# Mutating a minibinder against an N-acetyltransferase domain-containing protein

Target, an N-acetyltransferase domain-containing protein: MTAPNPTLTVRWTELSDPLVRPLLDELAFEYATRYQGILAVDDIRAELEHYPAHEFASPDGGLVLLLEDGVPVAGGAFRRRVEPELGDPDRRPRAEGRDEAGVPTVPTAELKRIWTHHAHRRRGLASRVVVELEQRAAALGYPRLYLTTGPRQPEAVGLYLRTGYTPLFDPDAEATGPLPFEKWLEVTP

Starting binder: MKMLTRKEFREKGKRMKKKLTKKDAERLQRISNRFLERNAGRPEVTEEEFDEVLGLALYIVRN

Predicted complex (target, then binder):
């Protein structure tokens, strides 16, 4: 008799869900480490929780967890972006999308809080989370995704290049600041 | 290593906030306050520490 394989389930949820705790804890630890301990881990976690939860909930946002046998192993979120965007307008494949001030002119979902549990890396889970976020954003009518990552997160840069995002910066130049990406989705009426 | 008094740190923060969205400015203010509270016994801090505070404010929310 063979045991069943563990199942991977997709859970759409909100910041207040206790199952989101490992995501917040591990991101806070990573940020504290990468920013030389300028703040305590608990202070960074509080900032991650300070975000208005409604931005990551219906109808304009979402937060997803991937659960393996009920245990969170990966996750991420998106919200509607209405703020000026970073990046080089000359690196866009399409002319539209934001005005001269960088403010989005089309509905734009911003990905945030992409996380894979440290014991579950190299399983393609981050790519799966990105696909889930993209599918949900497309279902809500978003034609476009936006995100930024940092120069101290090279694995994130690789992920977005592999999953079809367009860098709005010179990927061959030395990275010294925020690294914005965009991706256009095919939206069916 | 260039040093900032606590007053100079706050003034630099005020100038930076004028270049940011309301949400980014509010986040920078909160993180700056936490940093200054954590370092209450220091009459001066470094410009590098200000840059790190700014990076946390811009990366924590945007990433």
């Amino acid at each position: 008799m063979t045991a069943p394989n563990p199942t991977l389930t997709v859970r759409w949820t909100e910041l207040s869900d206790p199952l989101v705790r490992p995501l917040l804890d591990e991101l806070a630890f990573e940020y504290a480490t990468r920013y030389q301990g300028i703040l305590a881990v608990d202070d960074i976690r509080a900032e991650l929780e300070h975000y208005p939860a409604h931005e990551f909930a219906s109808p304009d946002g979402g937060l997803v967890l991937l659960l393996e046998d009920g245990v969170p192993v990966a996750g991420g979120a998106f919200r509607r972006r209405v703020e000026p965007e970073l990046g080089d307008p000359d690196r866009r494949p399409r002319a539209e999308g934001r005005d001269e001030a960088g403010v989005p002119t089309v509905p734009t979902a911003e990905l945030k809080r992409i996380w894979t549990h440290h014991a579950h890396r190299r399983r393609g889970l981050a790519s799966r989370v990105v696909v889930e976020l993209e599918q949900r954003a497309a279902a809500l009518g978003y034609p476009r995704l936006y995100l930024t990552t940092g120069p101290r997160q090279p694995e994130a840069v690789g992920l977005y290049l592999r999953t079809g995002y367009t860098p709005l910066f010179d990927p061959d130049a030395e990275a010294t600041g925020p690294l914005p990406f965009e991706k256009w989705l095919e939206v069916t009426p | 290593m260039k040093m900032l008094t606590r007053k100079e740190f706050r003034e630099k923060g005020k100038r930076m906030k004028k270049k940011l969205t309301k949400k980014d400015a509010e986040r920078l203010q909160r993180i700056s306050n936490r940093f200054l509270e954590r370092n209450a016994g220091r009459p001066e801090v470094t410009e590098e520490e200000f840059d790190e505070v700014l990076g946390l404010a811009l990366y924590i929310v945007r990433n």

Every structure and binding effect described here was predicted by computation rather than measured.

## Candidate 1: I31E and E49G

The call for binder mutations I31E and E49G was that predicted binding went far down against the starting design, the initial reference. I31 had rested against target L39 and E47, and E49 against target I38. The variant could not be placed reliably. A carboxylate beside target E47 and a helix-loosening glycine were both plausible liabilities.

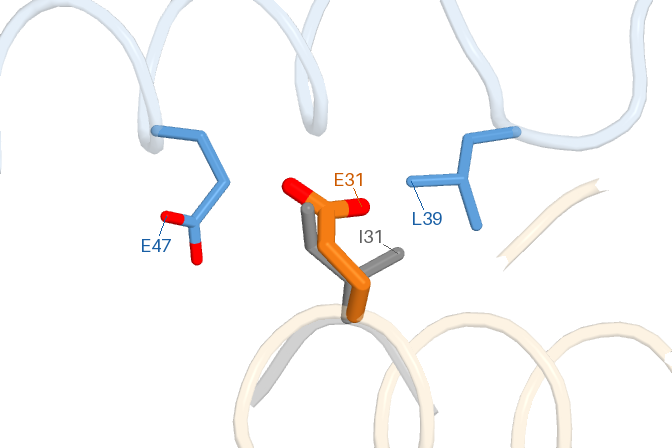
I31E laid onto the earlier pose, with the old side chain gray, the new one orange, and target L39 and E47 blue. Dashes in these pictures mark polar contacts in a single prediction; the text follows the consensus of the predictions, so the two can differ.

## Candidate 2: F35E and V61L

Computed against the reference, F35E with V61L was strongly negative for binding. Binder F35 had covered target I38, while V61 made a backbone hydrogen bond to target K112. No dependable pose emerged, though putting a charge against a hydrophobic isoleucine may have been costly.

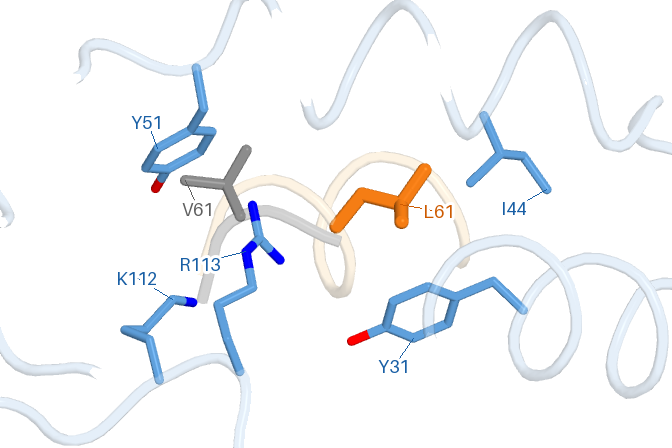
V61L among target Y31, I44, Y51, K112 and R113.

## Candidate 3: R34W and N63L

This variant's affinity was estimated to be lower than the reference's. Binder R34 had formed salt bridges with target D43 and E47, and the terminal N63 had only grazed the target around K112. The new arrangement was uncertain, but tryptophan could not supply the positive charge those acids probably favored.

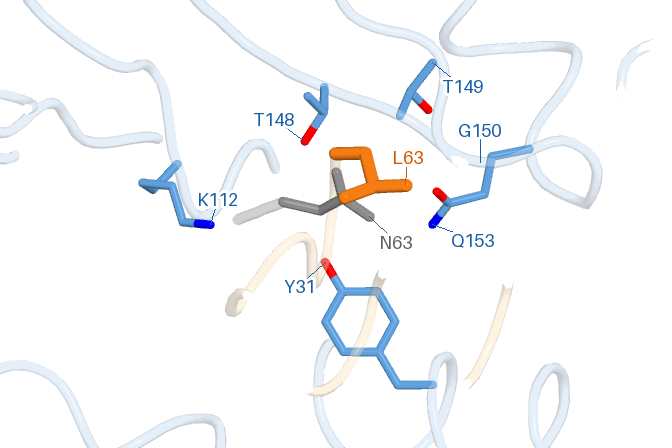
N63L near target Y31, K112, T148 and Q153.

## Candidate 4: R34E and E48S

In silico, affinity declined with R34E and E48S. Binder E48 had scarcely reached target Q36, so the likelier cause was the charge reversal facing target D43 and E47. Without a trustworthy pose, that repulsion remained an inference.

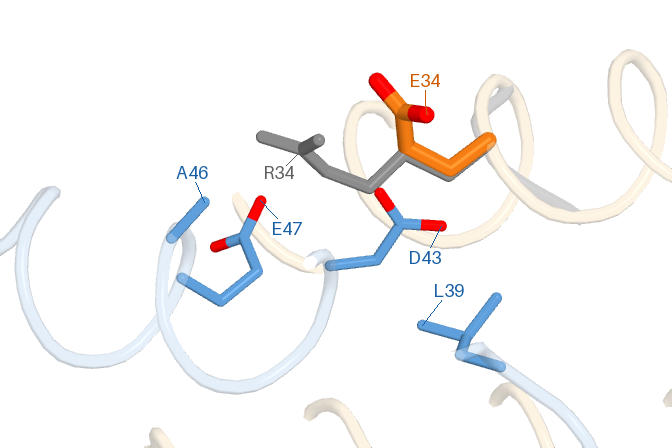
R34E laid onto the earlier pose beside target L39, D43, A46 and E47.

## Candidate 5: R34F and Y59F

The predicted effect of R34F with Y59F was weaker binding. Binder position 34 again lost its charge, while Y59, which had leaned on target Y35, kept its ring but lost its hydroxyl. The complex was too uncertain to show which mattered.

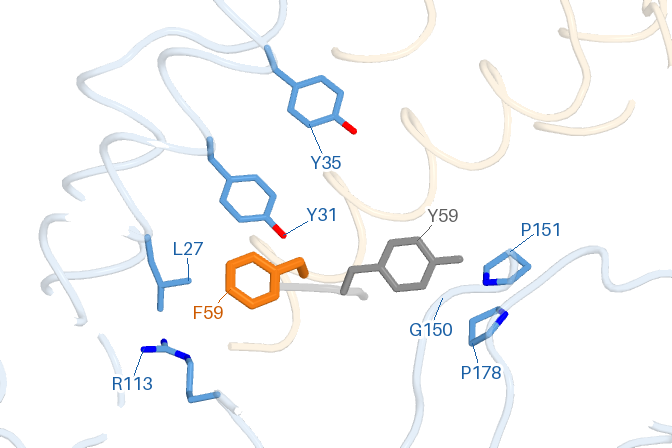
Y59F with target Y31, Y35, R113 and P151.

## Candidate 6: F35M and G55V

Modelled binding after F35M and G55V was weaker, so the start remained the reference. Flexible methionine replaced the ring against target I38, and valine added bulk where binder G55 had brushed target Y35. Either could have disturbed the fit, but no reliable placement was available to check.

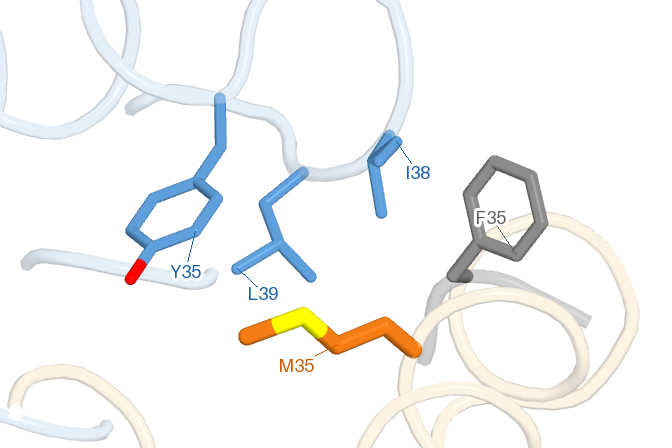
F35M beside target Y35, I38 and L39.

## Candidate 7: R34K and N63Q

For R34K with N63Q, the call was that predicted binding went far up. Binder K34 kept the salt bridge to target D43, gave up the one to E47, and lay against L39. The longer Q63 hydrogen-bonded to the backbone of target I114, where asparagine had made only glancing contacts nearby. Binder Y59 also gained a backbone hydrogen bond to target Y31 and contact with P151. Better anchoring of the binder's C-terminal end may have helped, though neither mutation was isolated. Both were carried into the new reference.

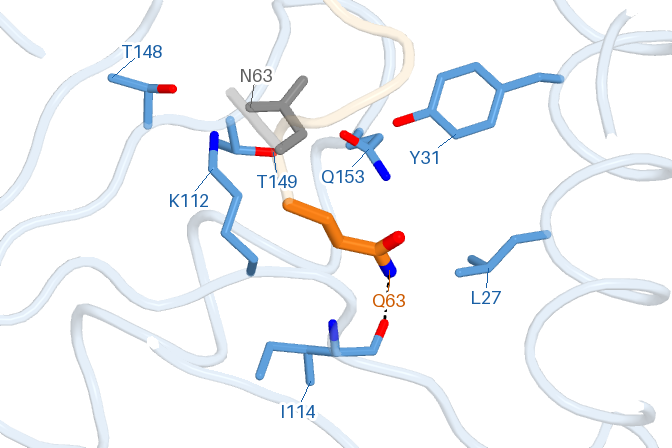
N63Q near target Y31, K112, I114 and T148.

## Candidate 8: K34R and E52Q

Computed against this new reference, K34R with E52Q was negative for binding. The restored arginine still paired with target D43 but lacked lysine's contact with L39. Binder Q52 stayed against target I38 while losing glutamate's salt bridge to R152, and binder K23 lost its bridge to target E83. Any of these losses could have contributed.

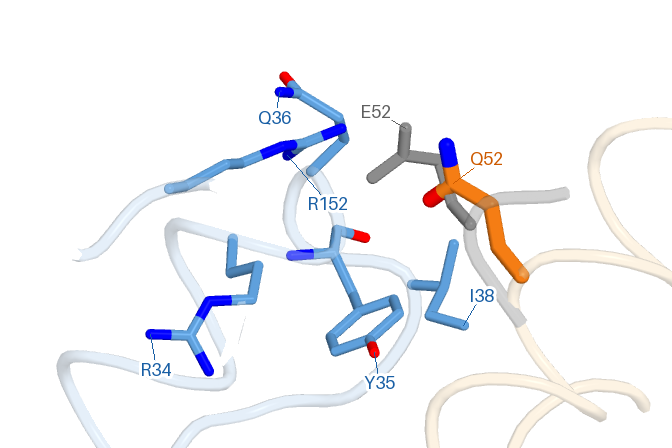
E52Q beside target Y35, I38 and R152.

## Candidate 9: R27Y and E52Q

Affinity with R27Y and E52Q was estimated to be lower than the reference's. Binder position 27 traded a salt bridge with target E47 for contact with Y51. The bridges to target R152 and E83 disappeared again. Binder K34 picked up target E47, apparently without making up the difference.

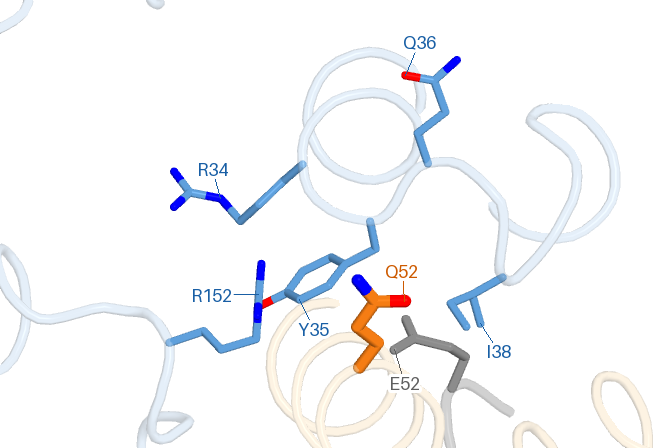
E52Q with target R34, Y35, Q36, I38 and R152.

## Candidate 10: K34M and V61F

In silico, affinity fell sharply with K34M and V61F. Methionine retained contact with target L39 but could not pair with D43. Binder F61 met target E47 and L48 instead of Y51, and its backbone hydrogen bond to target K112 was lost, as was the one between binder Y59 and target Y31. The larger ring may have displaced the end of the helix.

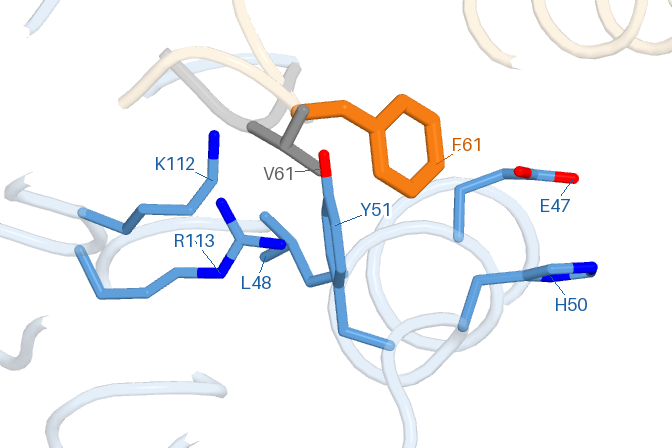
V61F among target E47, L48, Y51 and K112.

## Candidate 11: E49Y and R62H

The expected effect of E49Y with R62H was much weaker binding. Binder E49 had lain against target I38, and R62 against target T148 and T149. Both mutations replaced flexible, charged side chains with rings, but with no credible pose the contacts could not explain the drop.

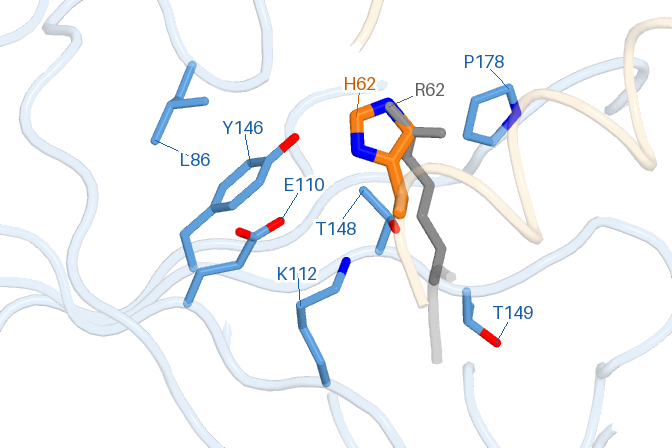
R62H near target E110, K112, T148 and T149.

## Candidate 12: G55I and I60F

Predicted binding after G55I and I60F was much weaker. Binder I60 had nestled among target Y31, I44, E47 and L48, with G55 just within reach of target Y35. Enlarging both may have crowded this face of the helix, although the variant's position was unresolved.

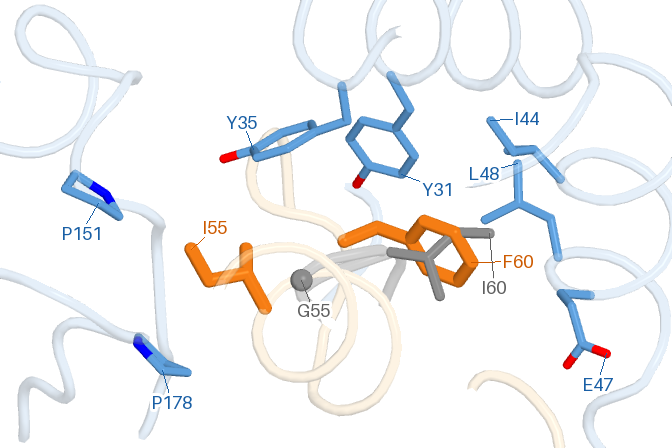
I60F and G55I with target Y31, Y35, I44, E47 and L48.

## Candidate 13: I31V and E52Q

The call for I31V with E52Q was that computed binding went up. The binder shifted, and the smaller V31 met target E47 instead of L39. Q52 lost the bridge to target R152 but touched Y35 as well as I38. Binder K34 gained a salt bridge to target E47, while binder D51 and L54 reached target T176 and P178, respectively.

E52Q had appeared in two losing pairs on the same background, so its partner mutation evidently mattered. Perhaps valine let the helices settle differently. This pair became part of the reference.

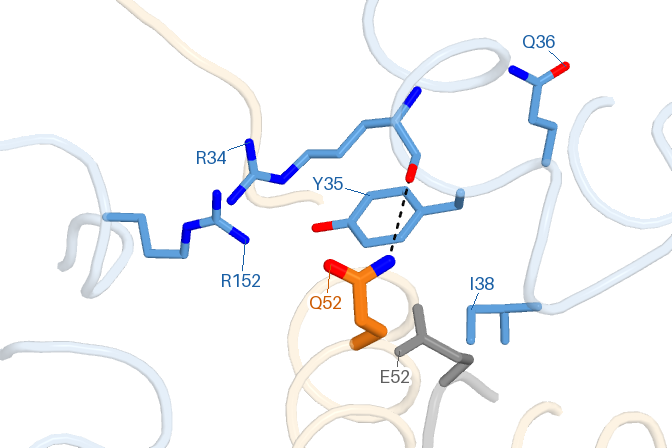
E52Q alongside target Y35, Q36, I38 and R152.

## Candidate 14: K23E and R30H

Computed against the updated reference, K23E with R30H was negative for binding. In a shifted pose, binder E23 formed salt bridges with target R79 and R81 but sat near the like-charged E83. H30 offered target E47 a hydrogen bond in place of arginine's salt bridge, and binder K34 switched from target E47 to D43. Backbone hydrogen bonds from binder G55 and L56 to target Y35 and Y31 vanished too. The new charge pairs seemingly did not repay those losses.

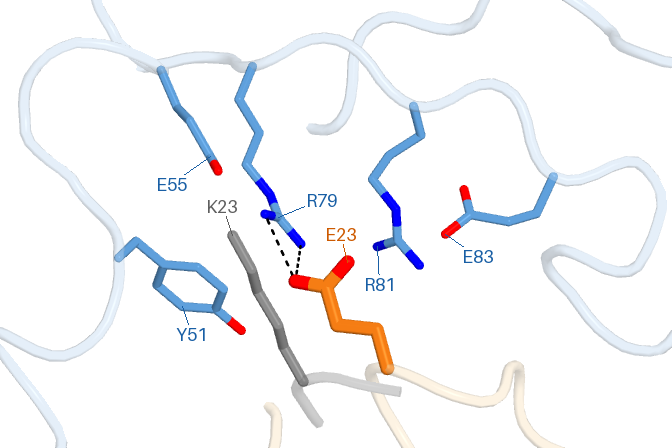
K23E near target E55, R79, R81 and E83.

## Candidate 15: D51F and Q52M

With D51F and Q52M, affinity was estimated to be far lower than the reference's. Binder D51 had touched target T176 and hydrogen-bonded to the backbone of G177, whereas phenylalanine found no lasting partner. M52 added contacts with target Q36 and R152, yet binder K34's bridge to target E47 and the backbone bonds of binder G55 and L56 were lost. Extra hydrophobic contact was apparently a poor exchange for these polar interactions.

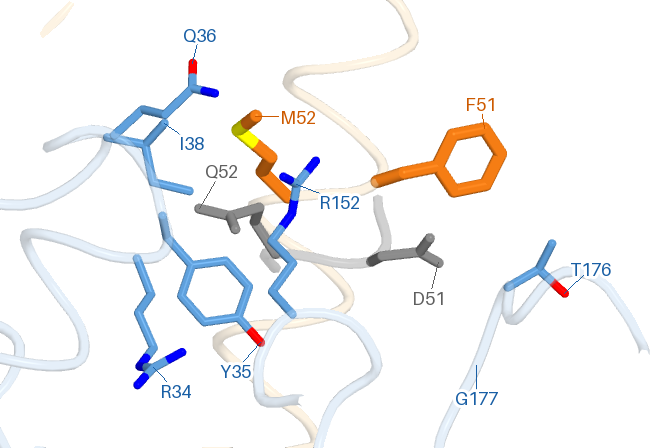
Q52M and D51F with target Y35, I38, R152, T176 and G177.

## Candidate 16: R38L and L54F

In silico, affinity declined steeply with R38L and L54F. Binder R38 had hydrogen-bonded to the backbone of target L39, which a leucine side chain cannot do, and L54 had rested on target P178. The lost bond or the added bulk might have been responsible, but the modelling settled on no convincing pose.

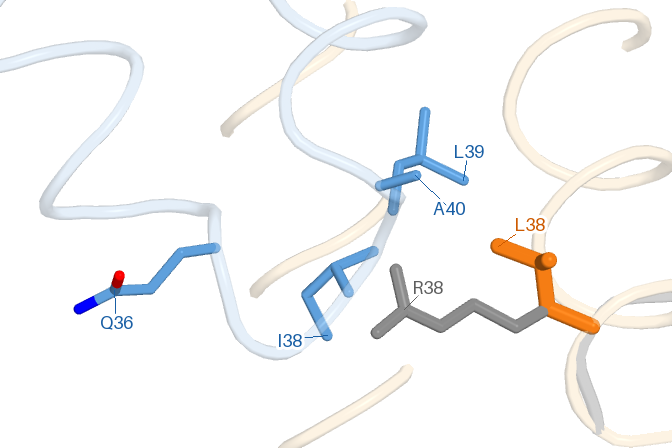
R38L laid onto the earlier pose beside target Q36, I38, L39 and A40.

## Candidate 17: K34N and Q52V

The predicted effect of K34N with Q52V was far weaker binding. Short, neutral N34 touched target D43 but lost the salt bridge to E47, while V52 sat against target Y35, I38 and L39. As the pose moved, binder R27 and R38 paired with target E47 and D43, and binder G55 lost its backbone bond to target Y35. The replacement bridges apparently did not compensate.

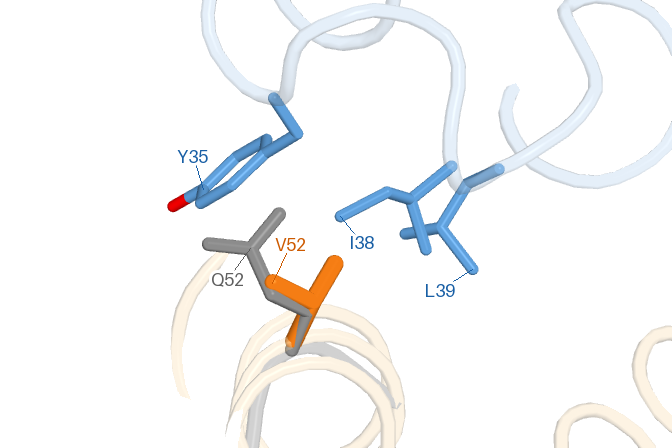
Q52V beside target Y35, I38 and L39, with the old binder laid onto the new pose.

## Candidate 18: R27Y and Y59D

Modelled binding after R27Y and Y59D was much stronger. Binder R27 had sat near the like-charged target R79. Tyrosine instead lay against target H50 and hydrogen-bonded to the backbone of Y51. Binder D59 gave up tyrosine's contacts with target E47 and Y51, stayed against Y31, and gained a salt bridge to target R34 and a hydrogen bond to Y35. The pose shifted, returning binder V31 to target L39 and releasing target T176 and P178.

R27Y had cost a salt bridge in candidate 9, whereas here it removed a likely repulsion, though its share of the gain could not be separated from Y59D's. Both were kept.

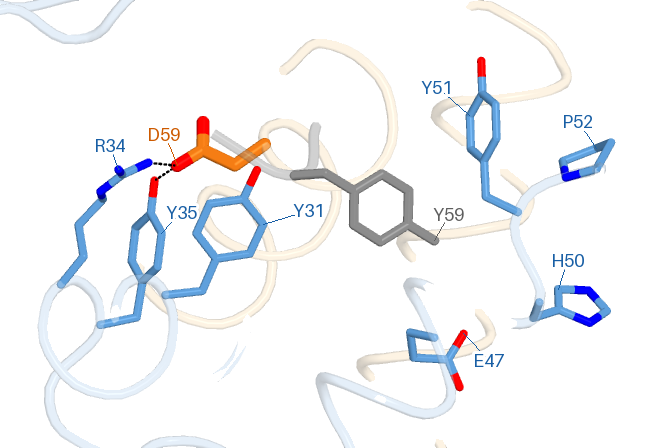
Y59D among target Y31, R34, Y35, E47 and Y51.

## The resulting design and what the target favored

Candidate 18 was the best overall, with a confidently modelled interface and far better predicted binding than the start. It carried R27Y, I31V, R34K, E52Q, Y59D and N63Q.

Final binder: MKMLTRKEFREKGKRMKKKLTKKDAEYLQRVSNKFLERNAGRPEVTEEEFDQVLGLALDIVRQ

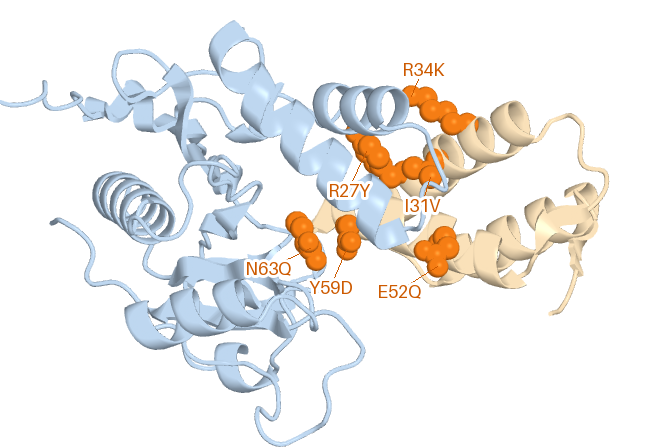
The final complex, with the target pale blue, the binder pale orange and side chains that differ from the start as orange spheres.

Because mutations came in pairs, preferences at single positions remained inferences. On the binder's second helix, the predictions favored positive side chains facing target acids: R30 and K34 at E47, and K23 at E55. They also favored hydrophobic V31 and F35 against target L39 and I38, the long R38 over target L39 and A40, and, alongside D59, a tyrosine at 27 against target H50.

On the third helix and tail, they favored tiny G55 and neutral Q52 beside target Y35, with aliphatic L56 and I60 on the patch around target Y31, I44 and L48. Acidic D59 and polar Q63 both engaged target R34, while binder residues 60 to 63 made backbone hydrogen bonds with target K112 and R113.

The predictions disfavored pairs that removed the positive charge at binder position 34, put an acid at 31 or 35, or added bulk at 55, 60 or 61. New contacts at the edge of the site were no guarantee of better predicted binding when bonds to target E47, Y31 and Y35 were lost along the way.